# Side-chain swaps in an antibody against phosphoribosylformylglycinamidine synthase

The target is a sequence from bacterial phosphoribosylformylglycinamidine synthase: MSATEIEGMIRAGIPDATVEMTDLAGDNDHWQARVTSPAFAGKSRVQQHKMVYDALGGKMGGTLHALQLTTALPS

The starting antibody Fv, numbered sequentially along each chain: VH: QVQLVQSGAEVKKPGSSVKVSCKASGGSFSDSAIGWVRQAPGQGLEWMGVIYPIFDKIDYPQRFQGRVTITADESTATAYMELRSLRSDDTAVYYCARNDEDSDHPTLFAYWGQGTLVTVSS VL: DIQMTQSPSSLSASVGDRVTITCRASDMIVNGLNWYQHKPGEAPKLLIYSADNLHTGVPSRFSGSGSGTDFTLTINNLQPEDFATYYCQQNFSGGISFGGGTKVEIK

Predicted starting complex, target first:
């Protein structure tokens, strides 16, 4: 799954999100995503991760098996 | 501070089941990941599964599929691990463990229960 | 499933020694590697997370390094309380896997 596909799914589920993708292994397969959104305000870290996981439609174990996730509020 | 308190030691016969409880205090139980890890005598640590209450998600390793059930009761902040069809090689210390809820690492076990010895013998 | 291979399985050392323990993953885990200390009669204790980050309250004589598939835990100036079994654990992909452990014993 490409960085563009992952970012597109996240933005579709979290419209105000900024997504920074890093290819952790240089293999177009192991990704880190840093997701920033004002929608995370008032939510715990786990709740913020759940919002991103839901936006990815449960692909976190199948096609998208190597995603490291970081969430943050806008600065 | 997060504390995890487990139920007491048990002695079981082969073929029976055991249910170990893990009561959490401190932090937010619904926002946590609760994992179960065991150590048989002379062996290493072995992951048995994890429950994520907020994700409505439970993961088990394949070798425990069909034998282990992990549940959570949010009203009492208690997680449970039930292991069925016990064998003598299920004799072990069983630990519950929990992530730091403020971390981006949901399967990083920062807090551990005291352990529960389960002895399976005829 | 990702297999974690630790070496050595045991070692003997003296107080003041420098000890090095290695962990190898069967597949790429980047930096999704953590280290735990486990003493008999106690719960495991988190030492290092994400390969090289010291968990709160862990003495600075502990350090982690590595990336990808090969990782190292180093204990400098070994203390009496450091005699324990050490486990690596991956939480990057395919669930959770522990290494077989390394028992550090008094020489």
């Amino acid at each position: 799954m490409s960085a563009t596909e992952i970012e597109g799914m996240i933005r579709a589920g979290i419209p105000d999100a900024t997504v920074e993708m890093t290819d952790l292994a240089g293999d177009n397969d192991h990704w880190q995503a840093r997701v920033t959104s004002p929608a995370f305000a008032g939510k715990s870290r786990v709740q913020q991760h759940k919002m991103v996981y839901d936006a990815l439609g449960g692909k976190m174990g199948g096609t998208l098996h190597a995603l490291q996730l970081t969430t943050a509020l806008p600065s | 501070q997060v504390q995890l308190v487990q139920s007491g030691a048990e002695v079981k016969k082969p073929g029976s089941s055991v249910k170990v409880s893990c009561k959490a205090s401190g932090g937010s139980f619904s926002d946590s990941a609760i994992g179960w890890v065991r150590q048989a005598p002379g062996q290493g640590l072995e992951w048995m599964g994890v429950i994520y209450p907020i994700f409505d998600k439970i993961d088990y390793p394949q070798r425990f599929q069909g034998r282990v059930t992990i549940t959570a009761d949010e009203s009492t902040a208690t997680a449970y691990m039930e292991l069925r069809s016990l064998r003598s090689d299920d004799t072990a210390v069983y630990y519950c463990a929990r992530n730091d809820e403020d971390s981006d690492h949901p399967t990083l076990f920062a807090y551990w229960g005291q352990g529960t010895l389960v002895t399976v013998s005829s | 499933d990702i297999q974690m291979t630790q070496s050595p399985s045991s070692l003997s050392a003296s107080v003041g020694d420098r000890v090095t323990i290695t962990c190898r993953a069967s597949d790429m885990i980047v930096n999704g590697l953590n280290w735990y200390q486990h003493k008999p009669g106690e719960a495991p204790k988190l030492l290092i997370y994400s390969a090289d980050n010291l968990h709160t309250g862990v003495p600075s004589r502990f350090s982690g390094s590595g990336s990808g598939t090969d990782f190292t835990l180093t204990i400098n100036n070994l203390q009496p309380e450091d005699f324990a079994t050490y486990y690596c654990q991956q939480n990057f992909s395919g669930g959770i896997s522990f290494g077989g452990g390394t028992k550090v014993e008094i020489k």

None of these binders has been made or tested, so all structures and binding effects are predictions.

1. As for D to S at VH position 31, D to R at VH position 104 and S to Y at VL position 93, the binder is predicted to end up binding worse than the starting design. No reliable pose emerges. Originally, VH D31 hydrogen-bonds to target S44, VL S93 to the backbone of target H65, and VH D104 forms a salt bridge with target R45. Arginine at 104 would put two positive charges together, a plausible cost.

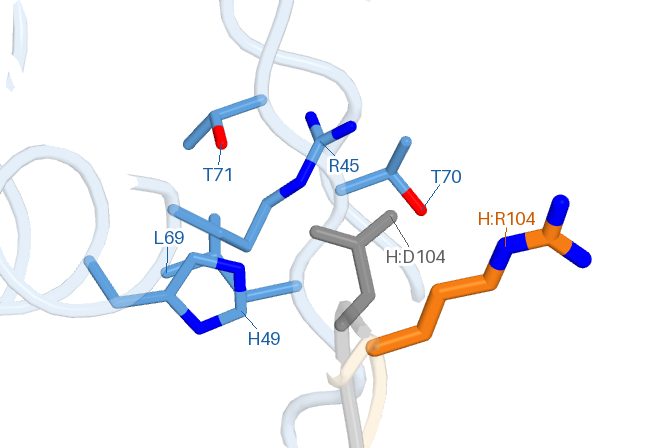
VH D to R at position 104, overlaid on the earlier pose near target R45, H49 and T70, with the old side chain gray, the new orange and target residues blue. Here and below, any dashes link polar atoms that lie close in one sampled model; some don't hold up in repeat predictions, and the text doesn't count them.

2. The variant with F to G at VH position 55 and D to H at VH position 104 looks like a worse binder than the starting design in the prediction. Its placement is uncertain. Glycine removes a ring that lies against target V46, H49 and K50, while histidine lacks the negative charge that pairs with target R45.

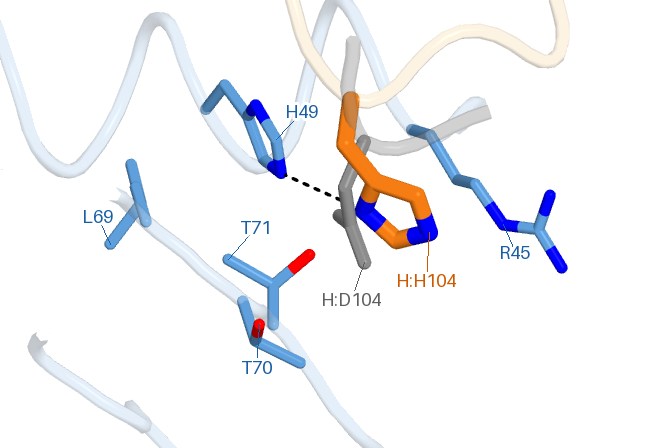
VH D to H at position 104, with target R45, H49 and T70.

3. The predicted effect of D to Y at VH position 31 and D to S at VH position 102 is to weaken binding. Again the pose is unresolved. VH D102 only grazes target R45, whereas VH D31 sits against target S44 and Q47, where tyrosine may be too bulky. Both swaps also remove negative charge near a basic stretch of the target.

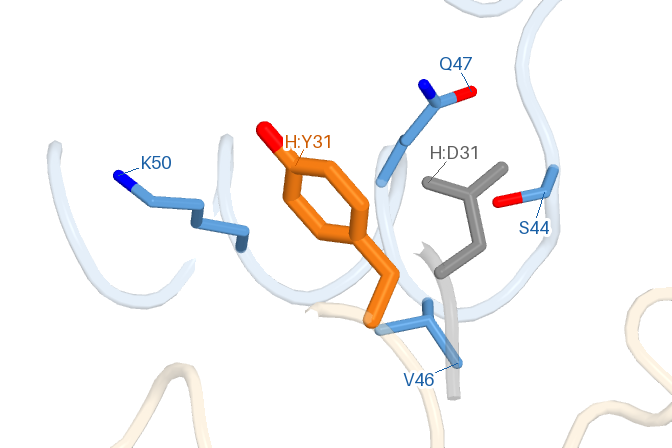
VH D to Y at position 31, with target S44, V46 and Q47.

4. Applying P to L at VH position 106, G to N at VL position 32 and S to T at VL position 93 yields a predicted tighter binder. VH P106 has no lasting contact, but leucine reaches target V46 and H49, plausibly burying more nonpolar surface. VL N32 now brushes target Q68. VL T93 trades the serine's hydrogen bond for light contact with target L64, H65 and L67. The contributions cannot be separated, and all three swaps carry forward.

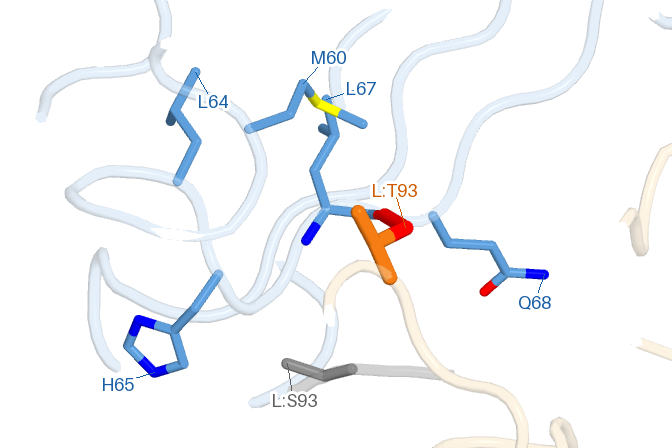
VL S to T at position 93, with the old binder overlaid on the new pose near target L64, H65 and L67.

5. With S to L at VH position 103, D to H at VH position 104 and V to L at VL position 30, the binder is expected to end up binding far worse than the best design so far. No dependable pose is found. Much is at stake in VH D104, which pairs with target R45 and hydrogen-bonds to target H49 and the T71 backbone. The leucines might also crowd target R45 and L24.

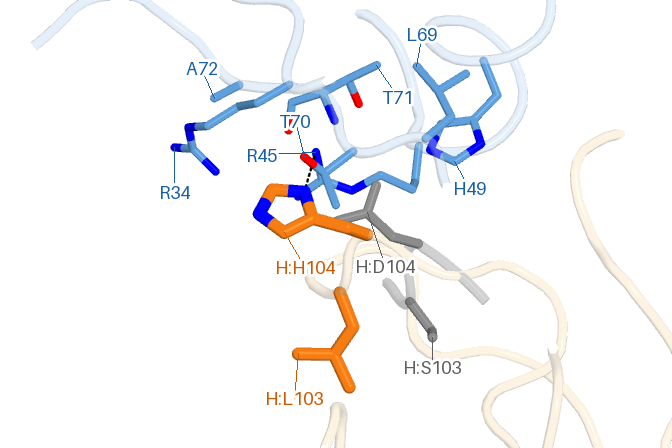
VH S to L at position 103 and D to H at position 104, with target R45, H49 and T71.

6. The variant with L to D at VH position 106 and T to S at VL position 93 looks, as modelled, like a far worse binder. It has no trustworthy pose. Serine restores the starting residue, so suspicion falls more on the aspartate, which would put a charge where leucine covers target V46 and H49.

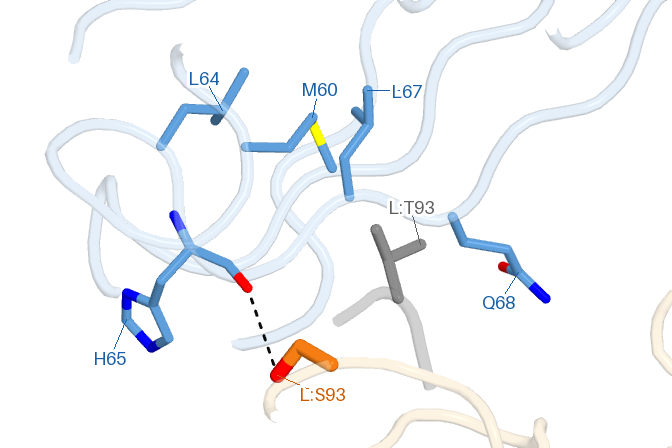
VL T to S at position 93, with target L64, H65 and L67.

7. What E to Q at VH position 101 and D to A at VH position 104 do to predicted binding is weaken it. VH Q101 stays in faint contact with target R45 and grazes target V46. Alanine cannot make the aspartate's salt bridge or hydrogen bonds, and only skims target R45 and H49. VH D31, I54 and F55 each lose a contact too, suggesting that the loosening spreads.

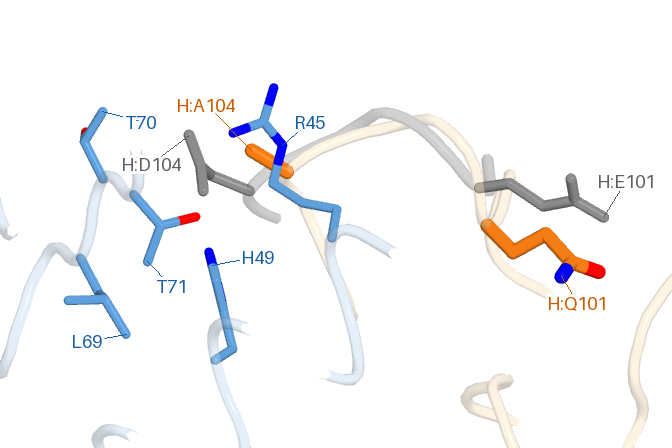
VH E to Q at position 101 and D to A at position 104, with target R45, H49 and T70.

8. Swapping S to G at VH position 103, D to N at VH position 104 and F to S at VL position 92 yields a far looser binder in the prediction. The pose cannot be established. Asparagine keeps the aspartate's shape without its charge, and serine removes the ring resting on target H30, A66 and Q68. Two separate patches are probably weakened at once.

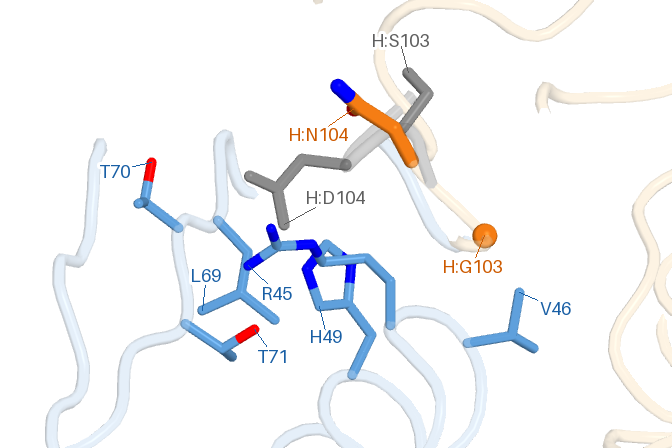
VH S to G at position 103 and D to N at position 104, with target R45, H49 and T70.

9. As for D to N at VH position 102 and D to A at VH position 104, the binder ends up with worse computed binding. VH N102 grazes target R45 just as the aspartate does. VH A104 keeps only light contact with target R45, H49 and L69. Together with variant 7, this points to the lost polar bonds at 104 as the likely cost.

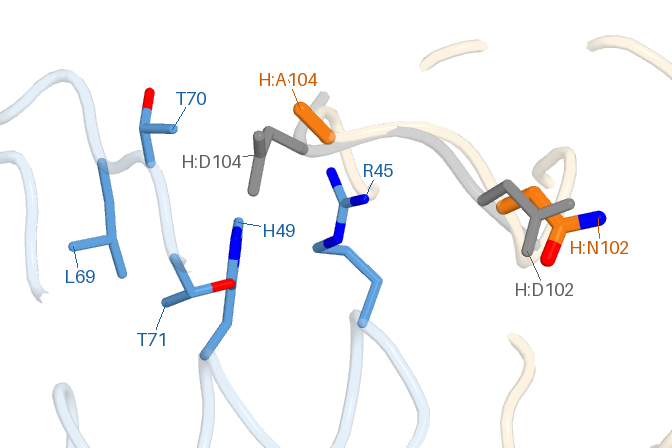
VH D to N at position 102 and D to A at position 104, with target R45, H49 and L69.

10. The variant with K to V at VH position 57, D to Y at VH position 104 and V to H at VL position 30 looks like a far worse binder when modelled. No convincing pose results. Tyrosine puts a large neutral ring where a small acid meets target R45, and histidine makes the contact with target L24 more polar. VH K57 has only a marginal contact to lose, with target Y53.

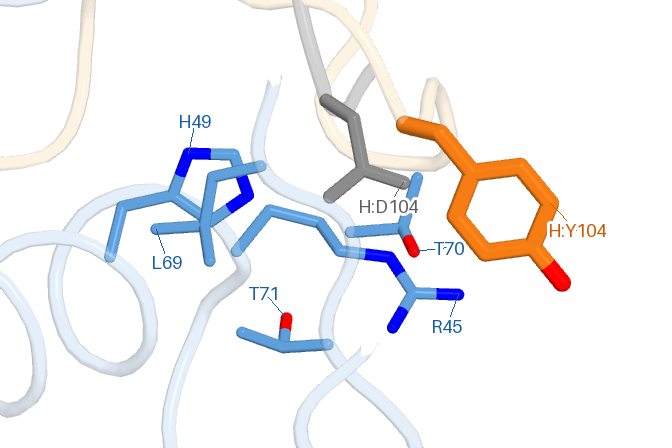
VH D to Y at position 104, with target R45, H49 and T70.

11. What I to L at VH position 54 and N to G at VH position 99 are expected to do to binding is strengthen it. Isoleucine rests on target Q47 alone, while leucine, branching farther from the backbone, also reaches target V46 and K50. This broader fit may outweigh the lost contacts of VH F55 and, more faintly, VH N99 with target V46. Both swaps join the best design so far.

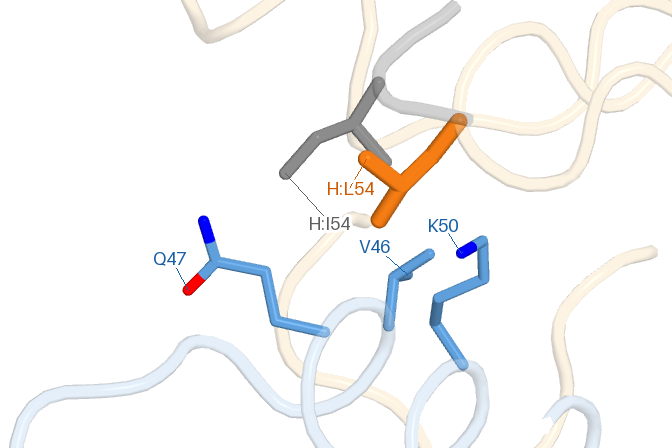
VH I to L at position 54, with target V46, Q47 and K50.

12. Introducing D to N at VH position 31, S to E at VH position 103 and N to Y at VL position 32 yields what is predicted to be a far looser binder. The pose shifts. VL Y32 settles against target Q68, and VH Y52, F55 and H105 gain contacts. However, VH N31 lacks the hydrogen bond to target S44, and the unchanged VH D104 loses its salt bridge with target R45, which VH E103 only grazes. The new contacts apparently cannot compensate.

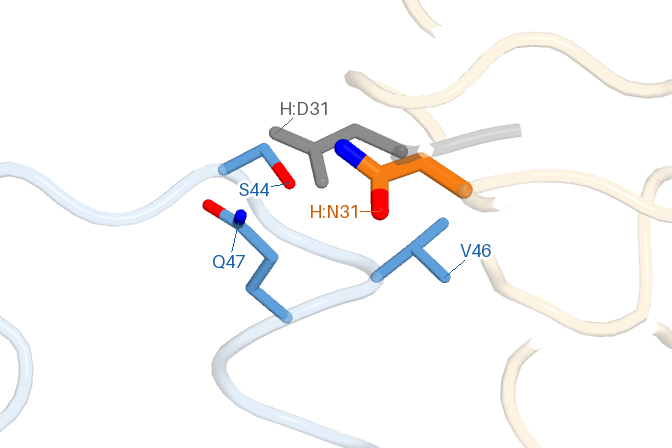
VH D to N at position 31, with target S44, V46 and Q47.

13. With L to I at VH position 54 and T to S at VL position 93, the binder ends up with worse predicted binding. Both are reversions. Isoleucine loses touch with target V46. Threonine by now lies against target H65, A66 and L67, whereas serine, one methyl group smaller, only brushes H65. Either loss of packing could explain the result.

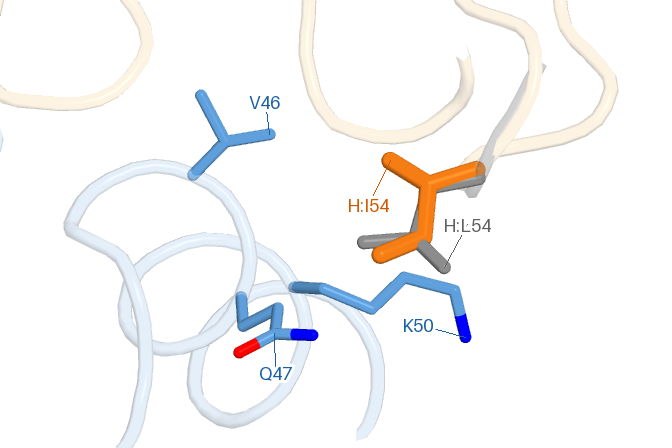
VH L to I at position 54, with target V46, Q47 and K50.

14. The variant with D to V at VH position 104 and L to I at VH position 106 looks like a far worse binder in the calculation. Valine gives up the salt bridge and both hydrogen bonds, and isoleucine keeps target V46 but loses H49. Both swaps thus withdraw support from target H49, which may compound the cost.

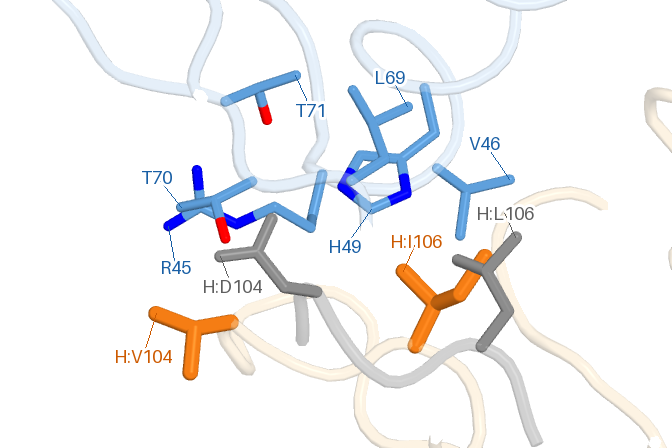
VH D to V at position 104 and L to I at position 106, with target R45, V46 and H49.

15. The modelled effect of S to E at VH position 103 and N to T at VL position 31 is to weaken binding greatly. Glutamate again only skims target R45, forming no salt bridge. The shorter threonine loses the asparagine's hydrogen bond to target Q68, a likely contributor. Elsewhere, VH F55 regains target V46 while VH D31 loses its packing against target Q47.

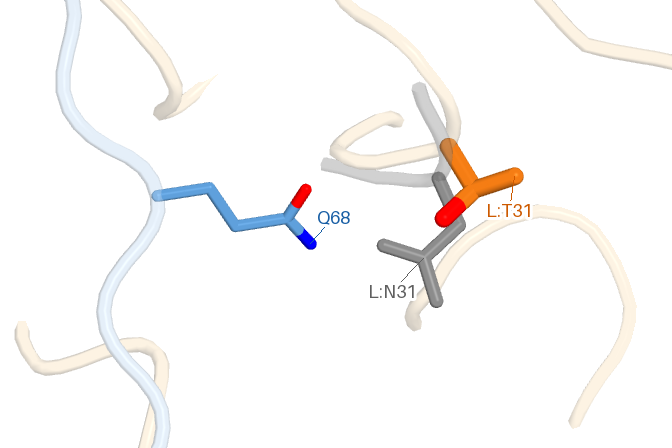
VL N to T at position 31, with target Q68.

16. Applying A to F at VH position 110 and G to K at VL position 94 yields a binder predicted to be tighter. Neither new residue makes a lasting target contact, and the glycine's faint touch on target H65 disappears. VH D31 gains contact with target V46, but the contacts do not really explain the improvement. Both swaps are kept.

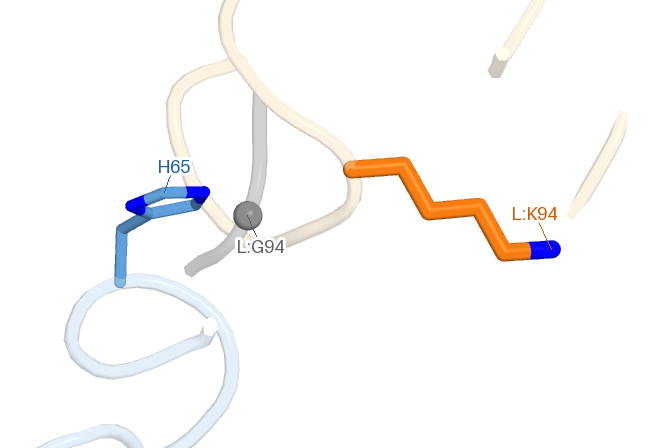
VL G to K at position 94, with the old binder overlaid on the new pose near target H65.

The best design overall combines the swaps of variants 4, 11 and 16: VH: QVQLVQSGAEVKKPGSSVKVSCKASGGSFSDSAIGWVRQAPGQGLEWMGVIYPLFDKIDYPQRFQGRVTITADESTATAYMELRSLRSDDTAVYYCARGDEDSDHLTLFFYWGQGTLVTVSS VL: DIQMTQSPSSLSASVGDRVTITCRASDMIVNNLNWYQHKPGEAPKLLIYSADNLHTGVPSRFSGSGSGTDFTLTINNLQPEDFATYYCQQNFTKGISFGGGTKVEIK

It is predicted to bind far better than the starting design, with moderate confidence in the modelled interface.

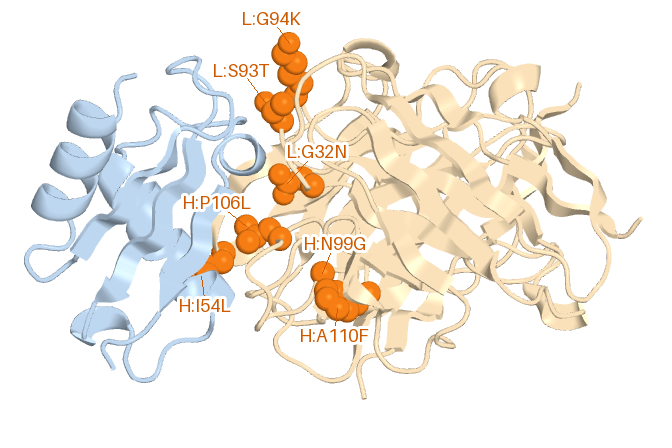
The final complex, with the target pale blue, the binder pale orange and side chains that differ from the start as orange spheres.

Against this target, the predictions favor aspartate at VH 104, bonding to target R45, H49 and the T71 backbone. Every variant that replaces it fares worse, though each carries other swaps too. Along the same target helix, they favor aspartate at VH 31 for S44 and Q47, leucine at VH 54 for V46, Q47 and K50, and phenylalanine at VH 55 and leucine at VH 106 against H49.

On the VL side, they favor asparagines at 31 and 32 hydrogen-bonding to target Q68, valine at 30 against target L24, phenylalanine at 92 against target H30 and A66, and threonine at 93 beside A66.

The predictions disfavor variants that remove negative charge near target R45, put a charge at VH 106, or strip away the aromatic rings. Adding an acid at VH 103 shows no benefit, and even swapping leucine for isoleucine can cost a contact.